Biochemist: The target is TusC, a subunit of a sulfurtransferase complex from a Porticoccaceae bacterium.

Its sequence: MTNTTHSGGPEPTDTSPEKNILLLCRSAPYGGALARETLETALAAGAMGYSVSLLFLDEGVWQLLDNQKPIAIHTKNHQAMLGALPLYEVDKLFVERSSLTQRQLNKRDINPGVTVLDTTEIKGLFQSSDCILSF

The starting minibinder, 74 residues long: EYDFVFYRRNDRSFVRLRDGSVIPLRNDQRVSGEEELEEIRRYAREEGYSPGTPDYSLFILAAALGEIPVRRRR

The two are predicted to dock like this:
Amino acid sequence: MTNTTHSGGPEPTDTSPEKNILLLCRSAPYGGALARETLETALAAGAMGYSVSLLFLDEGVWQLLDNQKPIAIHTKNHQAMLGALPLYEVDKLFVERSSLTQRQLNKRDINPGVTVLDTTEIKGLFQSSDCILSF
Amino acid sequence: EYDFVFYRRNDRSFVRLRDGSVIPLRNDQRVSGEEELEEIRRYAREEGYSPGTPDYSLFILAAALGEIPVRRRR
Repeated sequence: MTNTTHSGGPEPTDTSPEKNILLLCRSAPYGGALARETLETALAAGAMGYSVSLLFLDEGVWQLLDNQKPIAIHTKNHQAMLGALPLYEVDKLFVERSSLTQRQLNKRDINPGVTVLDTTEIKGLFQSSDCILSF
Repeated sequence: EYDFVFYRRNDRSFVRLRDGSVIPLRNDQRVSGEEELEEIRRYAREEGYSPGTPDYSLFILAAALGEIPVRRRR
């Protein structure tokens, strides 16, 4: 009786913690598809069961403007996509502090639930990720 | 001021942060910087995937994870 079929399987790789995917959100929500593509990729990764983190930096911080501001009317669809992220278990959202301060923004200006990171924390985020996509 | 820049040196990957700090990346990390992601986008379009569809996003993701071979042009 050959009984090696179950003891030698690669089952642990399928049950291990999912890969940690880091998406860099660097584009403003206007004028192009990169900001939307970033969020669409995040939703797809979440739907596939990956652990997804988003780091907003550079012009990407404009994606996070609080929807209470009237100028955000052009980003209503984008804000809806951001609001959908938790439904796909994508709830690790981060923003680079220097990207905010260079644009005269602080955390009260952006969506709640986004954690502001400094350089040391960003370093840890990069080093703990298994896959990094820079949009 | 510096932007985030991914680069390779001596077969290791690095990222340079805006403040000039350099972070060595793990050898087992997969990194799709701007150039690599643009190659993946090109391949997706050549394979007939349309941006904005779920299949396009899944293709981008699978290619970045190394689960789909990306055909190279010569």

Where does it sit?

Structural biologist: Across the target's C-terminal strand and neighbouring helices, where hydrophobic residues such as Phe126, Ile132 and Leu133 lie among charged ones. Every structure and outcome here is computed, and none has been confirmed by experiment.

Biochemist: Is predicted binding lost with G33P/G52D?

Structural biologist: No, it's gained. In the binder's first helix, Gly33 only grazes the target's Ser134, whereas proline rests against Ile132 and Leu133. In a loop, Asp52 adds a salt bridge to the target's Arg36. Either mutation could be responsible, and both carry forward.

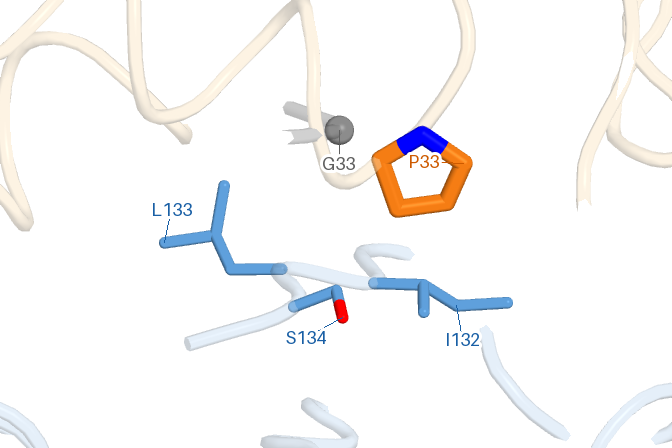
G33P beside the target's Ile132, Leu133 and Ser134, with the old side chain gray, the new one orange and target residues blue. Throughout, dashed lines are the polar contacts of just the one model drawn; the text counts only contacts that most of the models share.

Biochemist: Is R18Q/I23R predicted to be better, worse or the same as the best design so far?

Structural biologist: Far worse, with no reliable placement on the target. Glutamine cannot keep the salt bridges from the binder's loop residue Arg18 to the target's Asp58 and Glu96. The binder's Ile23, on its third strand, lies against the target's Lys123, which might repel arginine.

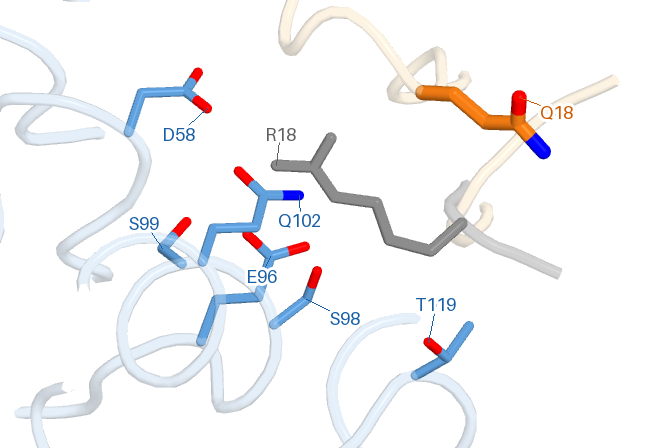
R18Q laid onto the earlier pose, near the target's Asp58, Glu96 and Gln102.

Biochemist: Would L65I/G66Y be expected to bind less well?

Structural biologist: No, about as well, though the pose shifts. In the binder's second helix, isoleucine keeps leucine's contacts with the target's Ile21, Tyr50 and Cys131. Tyr66 replaces a glycine with no steady contact and only brushes the target's Tyr50. Neither is kept.

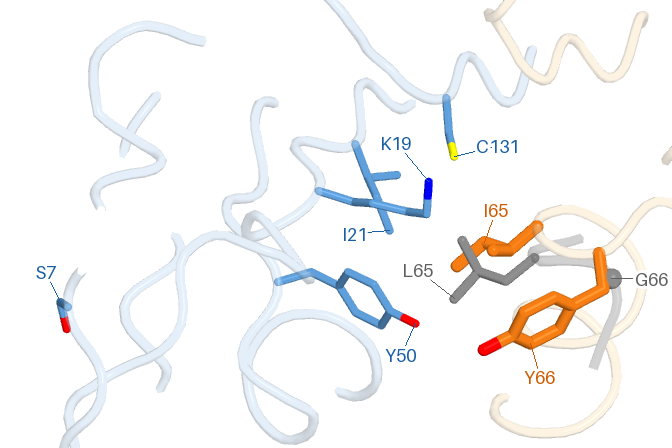
L65I/G66Y near the target's Ile21, Tyr50 and Cys131.

Biochemist: Is the modelled complex favoured or disfavoured by I23K/G66H?

Structural biologist: Strongly disfavoured, leaving no dependable pose. The binder's position 66 has already tolerated a large ring, so I suspect Lys23. Both designs with a positive charge there, beside the target's Lys123, fare very badly, although neither isolates it.

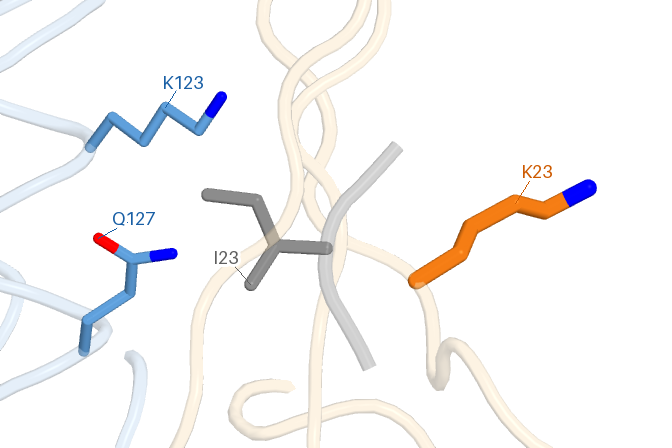
I23K laid onto the earlier pose, beside the target's Lys123 and Gln127.

Biochemist: Does P33Q/R41F cost any predicted binding?

Structural biologist: Yes, binding declines. Gln33 gives up proline's contacts with the target's Ile132 and Leu133. Further along that binder helix, Phe41 touches the target's Leu34, Glu37 and Phe135 but cannot form arginine's salt bridge to Glu37. Either loss could matter.

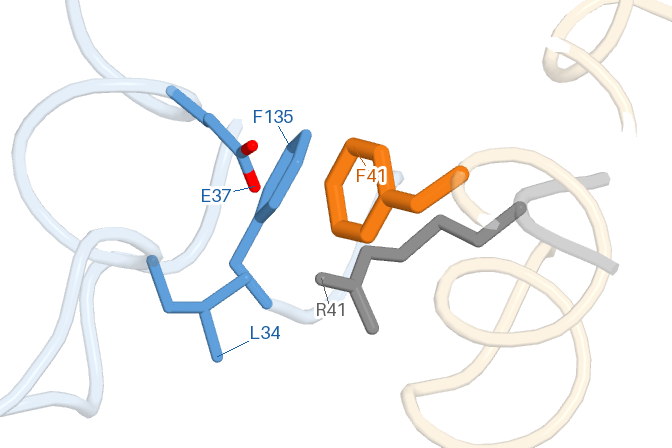
R41F among the target's Leu34, Glu37 and Phe135.

Biochemist: How does L17M/S57Y compare in the predictions?

Structural biologist: Better. On the binder's second strand, Leu17 touches the target's Thr119 and Lys123; flexible methionine trades Thr119 for the hydrophobic Ile122 and Phe126. In the binder's second helix, Ser57 meets only the target's Glu40, while tyrosine also covers Glu37 and Thr41. The extra buried surface may explain the gain, and both mutations join the best design so far.

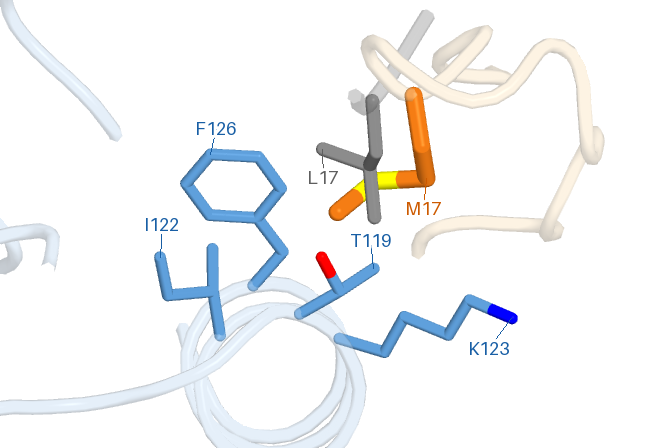
L17M with the target's Thr119, Ile122, Lys123 and Phe126.

Biochemist: Would P33Y/L58W bind less well, going by the model?

Structural biologist: Yes, less well. Tyr33 loses proline's contacts with the target's Ile132 and Leu133, and its backbone hydrogen bond to Ser134. In the binder's second helix, Trp58 extends leucine's contact with the target's Met48 to Ala44 and Ala47. Both designs replacing Pro33 decline, suggesting its compact ring suits that strand, though the accompanying mutations could contribute.

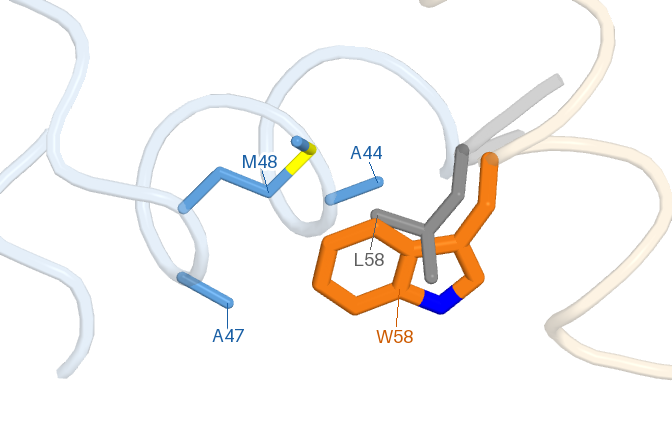
L58W beside the target's Ala44, Ala47 and Met48.

Biochemist: Do the predictions favour or disfavour the complex with P24E/R26K?

Structural biologist: Neither, so the pair is not kept. The binder's strand residue 24 loses a backbone hydrogen bond to the target's Gln127. In the following loop, Lys26 loses arginine's hydrogen bond to the target's Ser128 and salt bridge to Asp130. Those links appear dispensable.

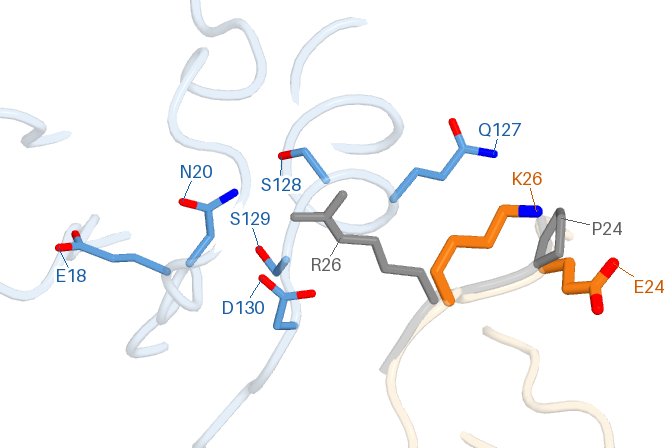
P24E/R26K near the target's Gln127, Ser128 and Asp130.

Biochemist: Is computed binding lost with R26K/R41N?

Structural biologist: Yes, it falls sharply. Here Lys26 retains the links to the target's Ser128 and Asp130. The shorter, neutral Asn41, however, loses arginine's contact with the target's Leu34 and salt bridge to Glu37. With R26K tolerated earlier and R41F also in a poorer design, losing the binder's Arg41 is the likelier cause.

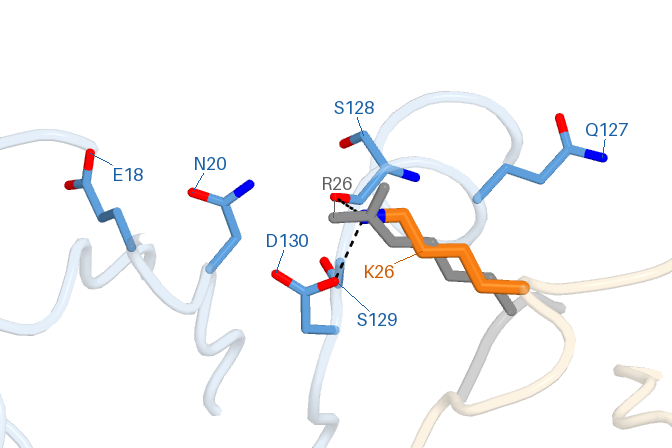
R26K near the target's Ser128, Ser129 and Asp130.

Biochemist: Does R30P/R71P come out better, worse or the same?

Structural biologist: The same, by prediction. Both binder positions lie in loops and make no lasting contact with the target, as arginine or as proline. The best design so far stands.

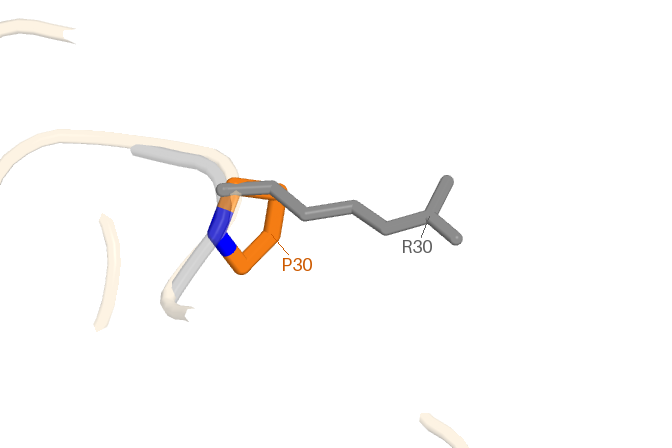
R30P, with no target residue close enough to be drawn.

Biochemist: Should we expect L58M/L65M to bind less well?

Structural biologist: No, about as well. Met58 keeps leucine's contact with the target's Met48. Met65 still meets the target's Lys19, Ile21 and Tyr50, adding a backbone hydrogen bond to Lys19. Similar hydrophobic side chains seem interchangeable here, and the leucines stay.

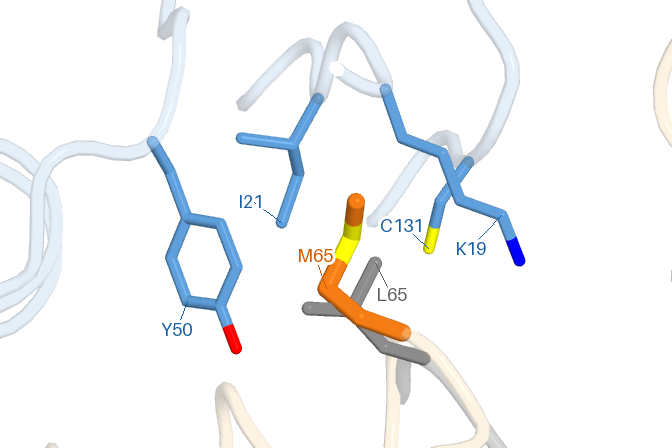
L65M with the target's Lys19, Ile21, Tyr50 and Cys131.

Biochemist: Is predicted complex formation favoured or disfavoured by E1Q/P24A?

Structural biologist: Neither, and it is set aside. The binder's first residue only skims the target's Gln102, charged or not. Ala24 loses the backbone hydrogen bond to the target's Gln127, again without apparent cost.

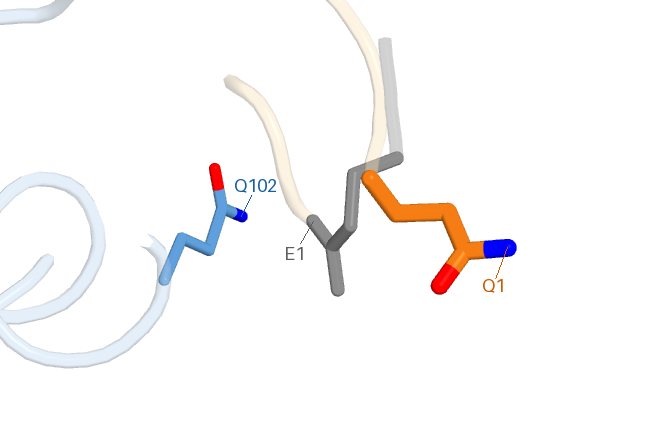
E1Q near the target's Gln102.

Biochemist: Is modelled binding lost with Q29S/Y57S?

Structural biologist: Yes, it declines. The binder's loop residue Gln29 lies against the target's Ile132 and hydrogen-bonds to its backbone; the shorter serine does neither. Ser57 keeps only the target's Glu40, giving up Glu37 and Thr41. This design cannot separate the two losses.

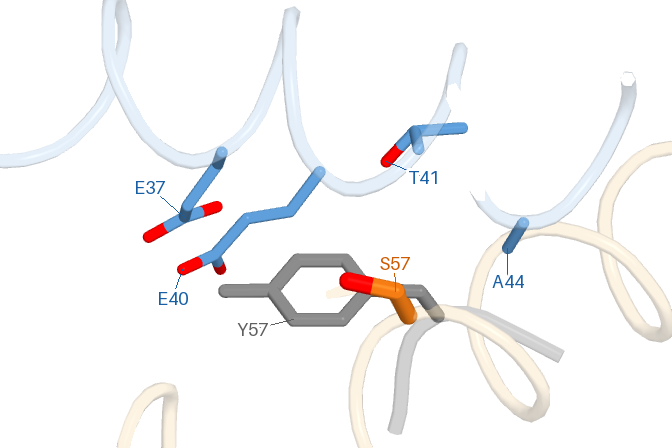
Y57S beside the target's Glu37, Glu40, Thr41 and Ala44.

Biochemist: Where do the predictions put R26K/L58M?

Structural biologist: Level with the best design so far, which stays. Lys26 preserves arginine's links to the target's Ser128 and Asp130, and Met58 preserves the contact with the target's Met48. This strengthens the case that R41N drove the earlier sharp fall.

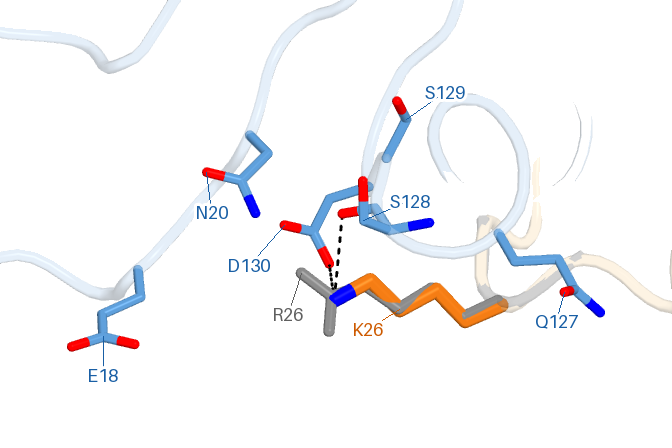
R26K alongside the target's Ser128, Ser129 and Asp130.

Biochemist: Would E38Q/D52A be predicted to bind less well?

Structural biologist: No, about as well, and it is not adopted. Residue 38, in the binder's first helix, hardly reaches the target's Leu34 either way. Ala52 removes the salt bridge to the target's Arg36 without evident penalty, which suggests the G33P/G52D gain owes more to the proline.

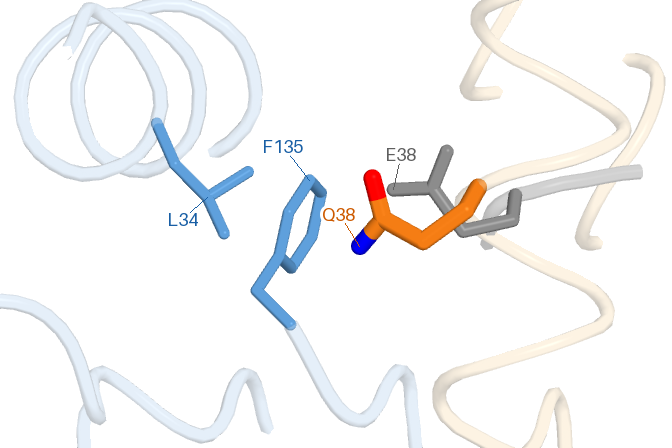
E38Q near the target's Leu34 and Phe135.

Biochemist: Does L37V/Y57A favour or disfavour the computed complex?

Structural biologist: Neither. In the binder's first helix, Val37 keeps leucine's contact with the target's Phe135 and adds Leu133. Ala57, like serine, touches only the target's Glu40. So the tyrosine ring looks optional, and Q29S may explain the earlier decline, unless valine compensates here or alanine suits the helix better than serine.

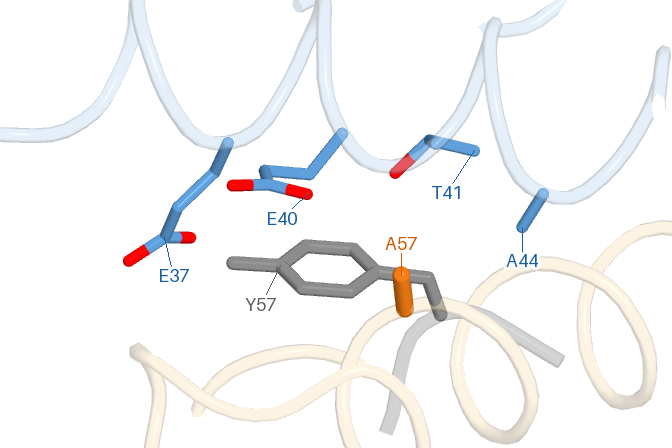
Y57A beside the target's Glu37, Glu40, Thr41 and Ala44.

Biochemist: Which design is best overall?

Structural biologist: G33P/G52D/L17M/S57Y, which is predicted to bind better than the start and has a confidently modelled interface.

Its sequence: EYDFVFYRRNDRSFVRMRDGSVIPLRNDQRVSPEEELEEIRRYAREEGYSPDTPDYYLFILAAALGEIPVRRRR

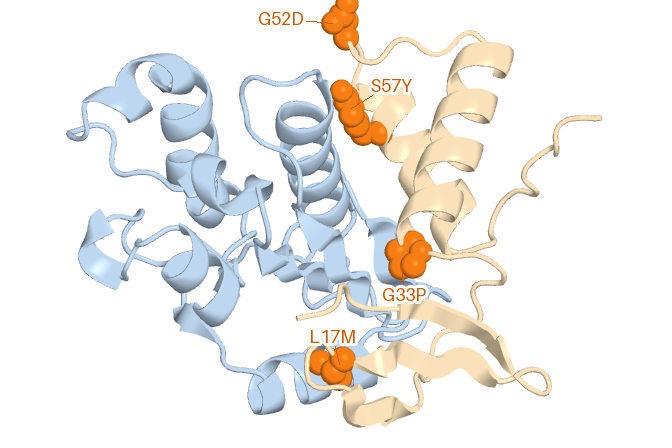
The final complex, with the target pale blue, the binder pale orange and side chains that differ from the start as orange spheres.

Biochemist: What does this target want from a binder?

Structural biologist: The predictions favour hydrophobic cover of its C-terminal region, flanked by matched charges, though paired mutations make each assignment an inference. The binder's compact Pro33 suits the target's Ile132 and Leu133, and Gln29 is long enough to reach the Ile132 backbone. The binder's Met17 meets the target's Ile122 and Phe126, with Phe4, Phe6 and Val15, never varied, also surrounding Phe126. Keep the binder's Arg41 against the target's Glu37, and probably Arg18 against the target's Asp58 and Glu96.

Binder positions 37, 58 and 65 accept similar aliphatic side chains, while 24, 26, 30, 38, 52, 66 and 71 tolerate the changes tried. Tyr57 adds surface but may be dispensable. The predictions argue against a positive charge replacing the binder's Ile23 beside the target's Lys123, against larger residues at binder position 33, and against removing the charge at 41.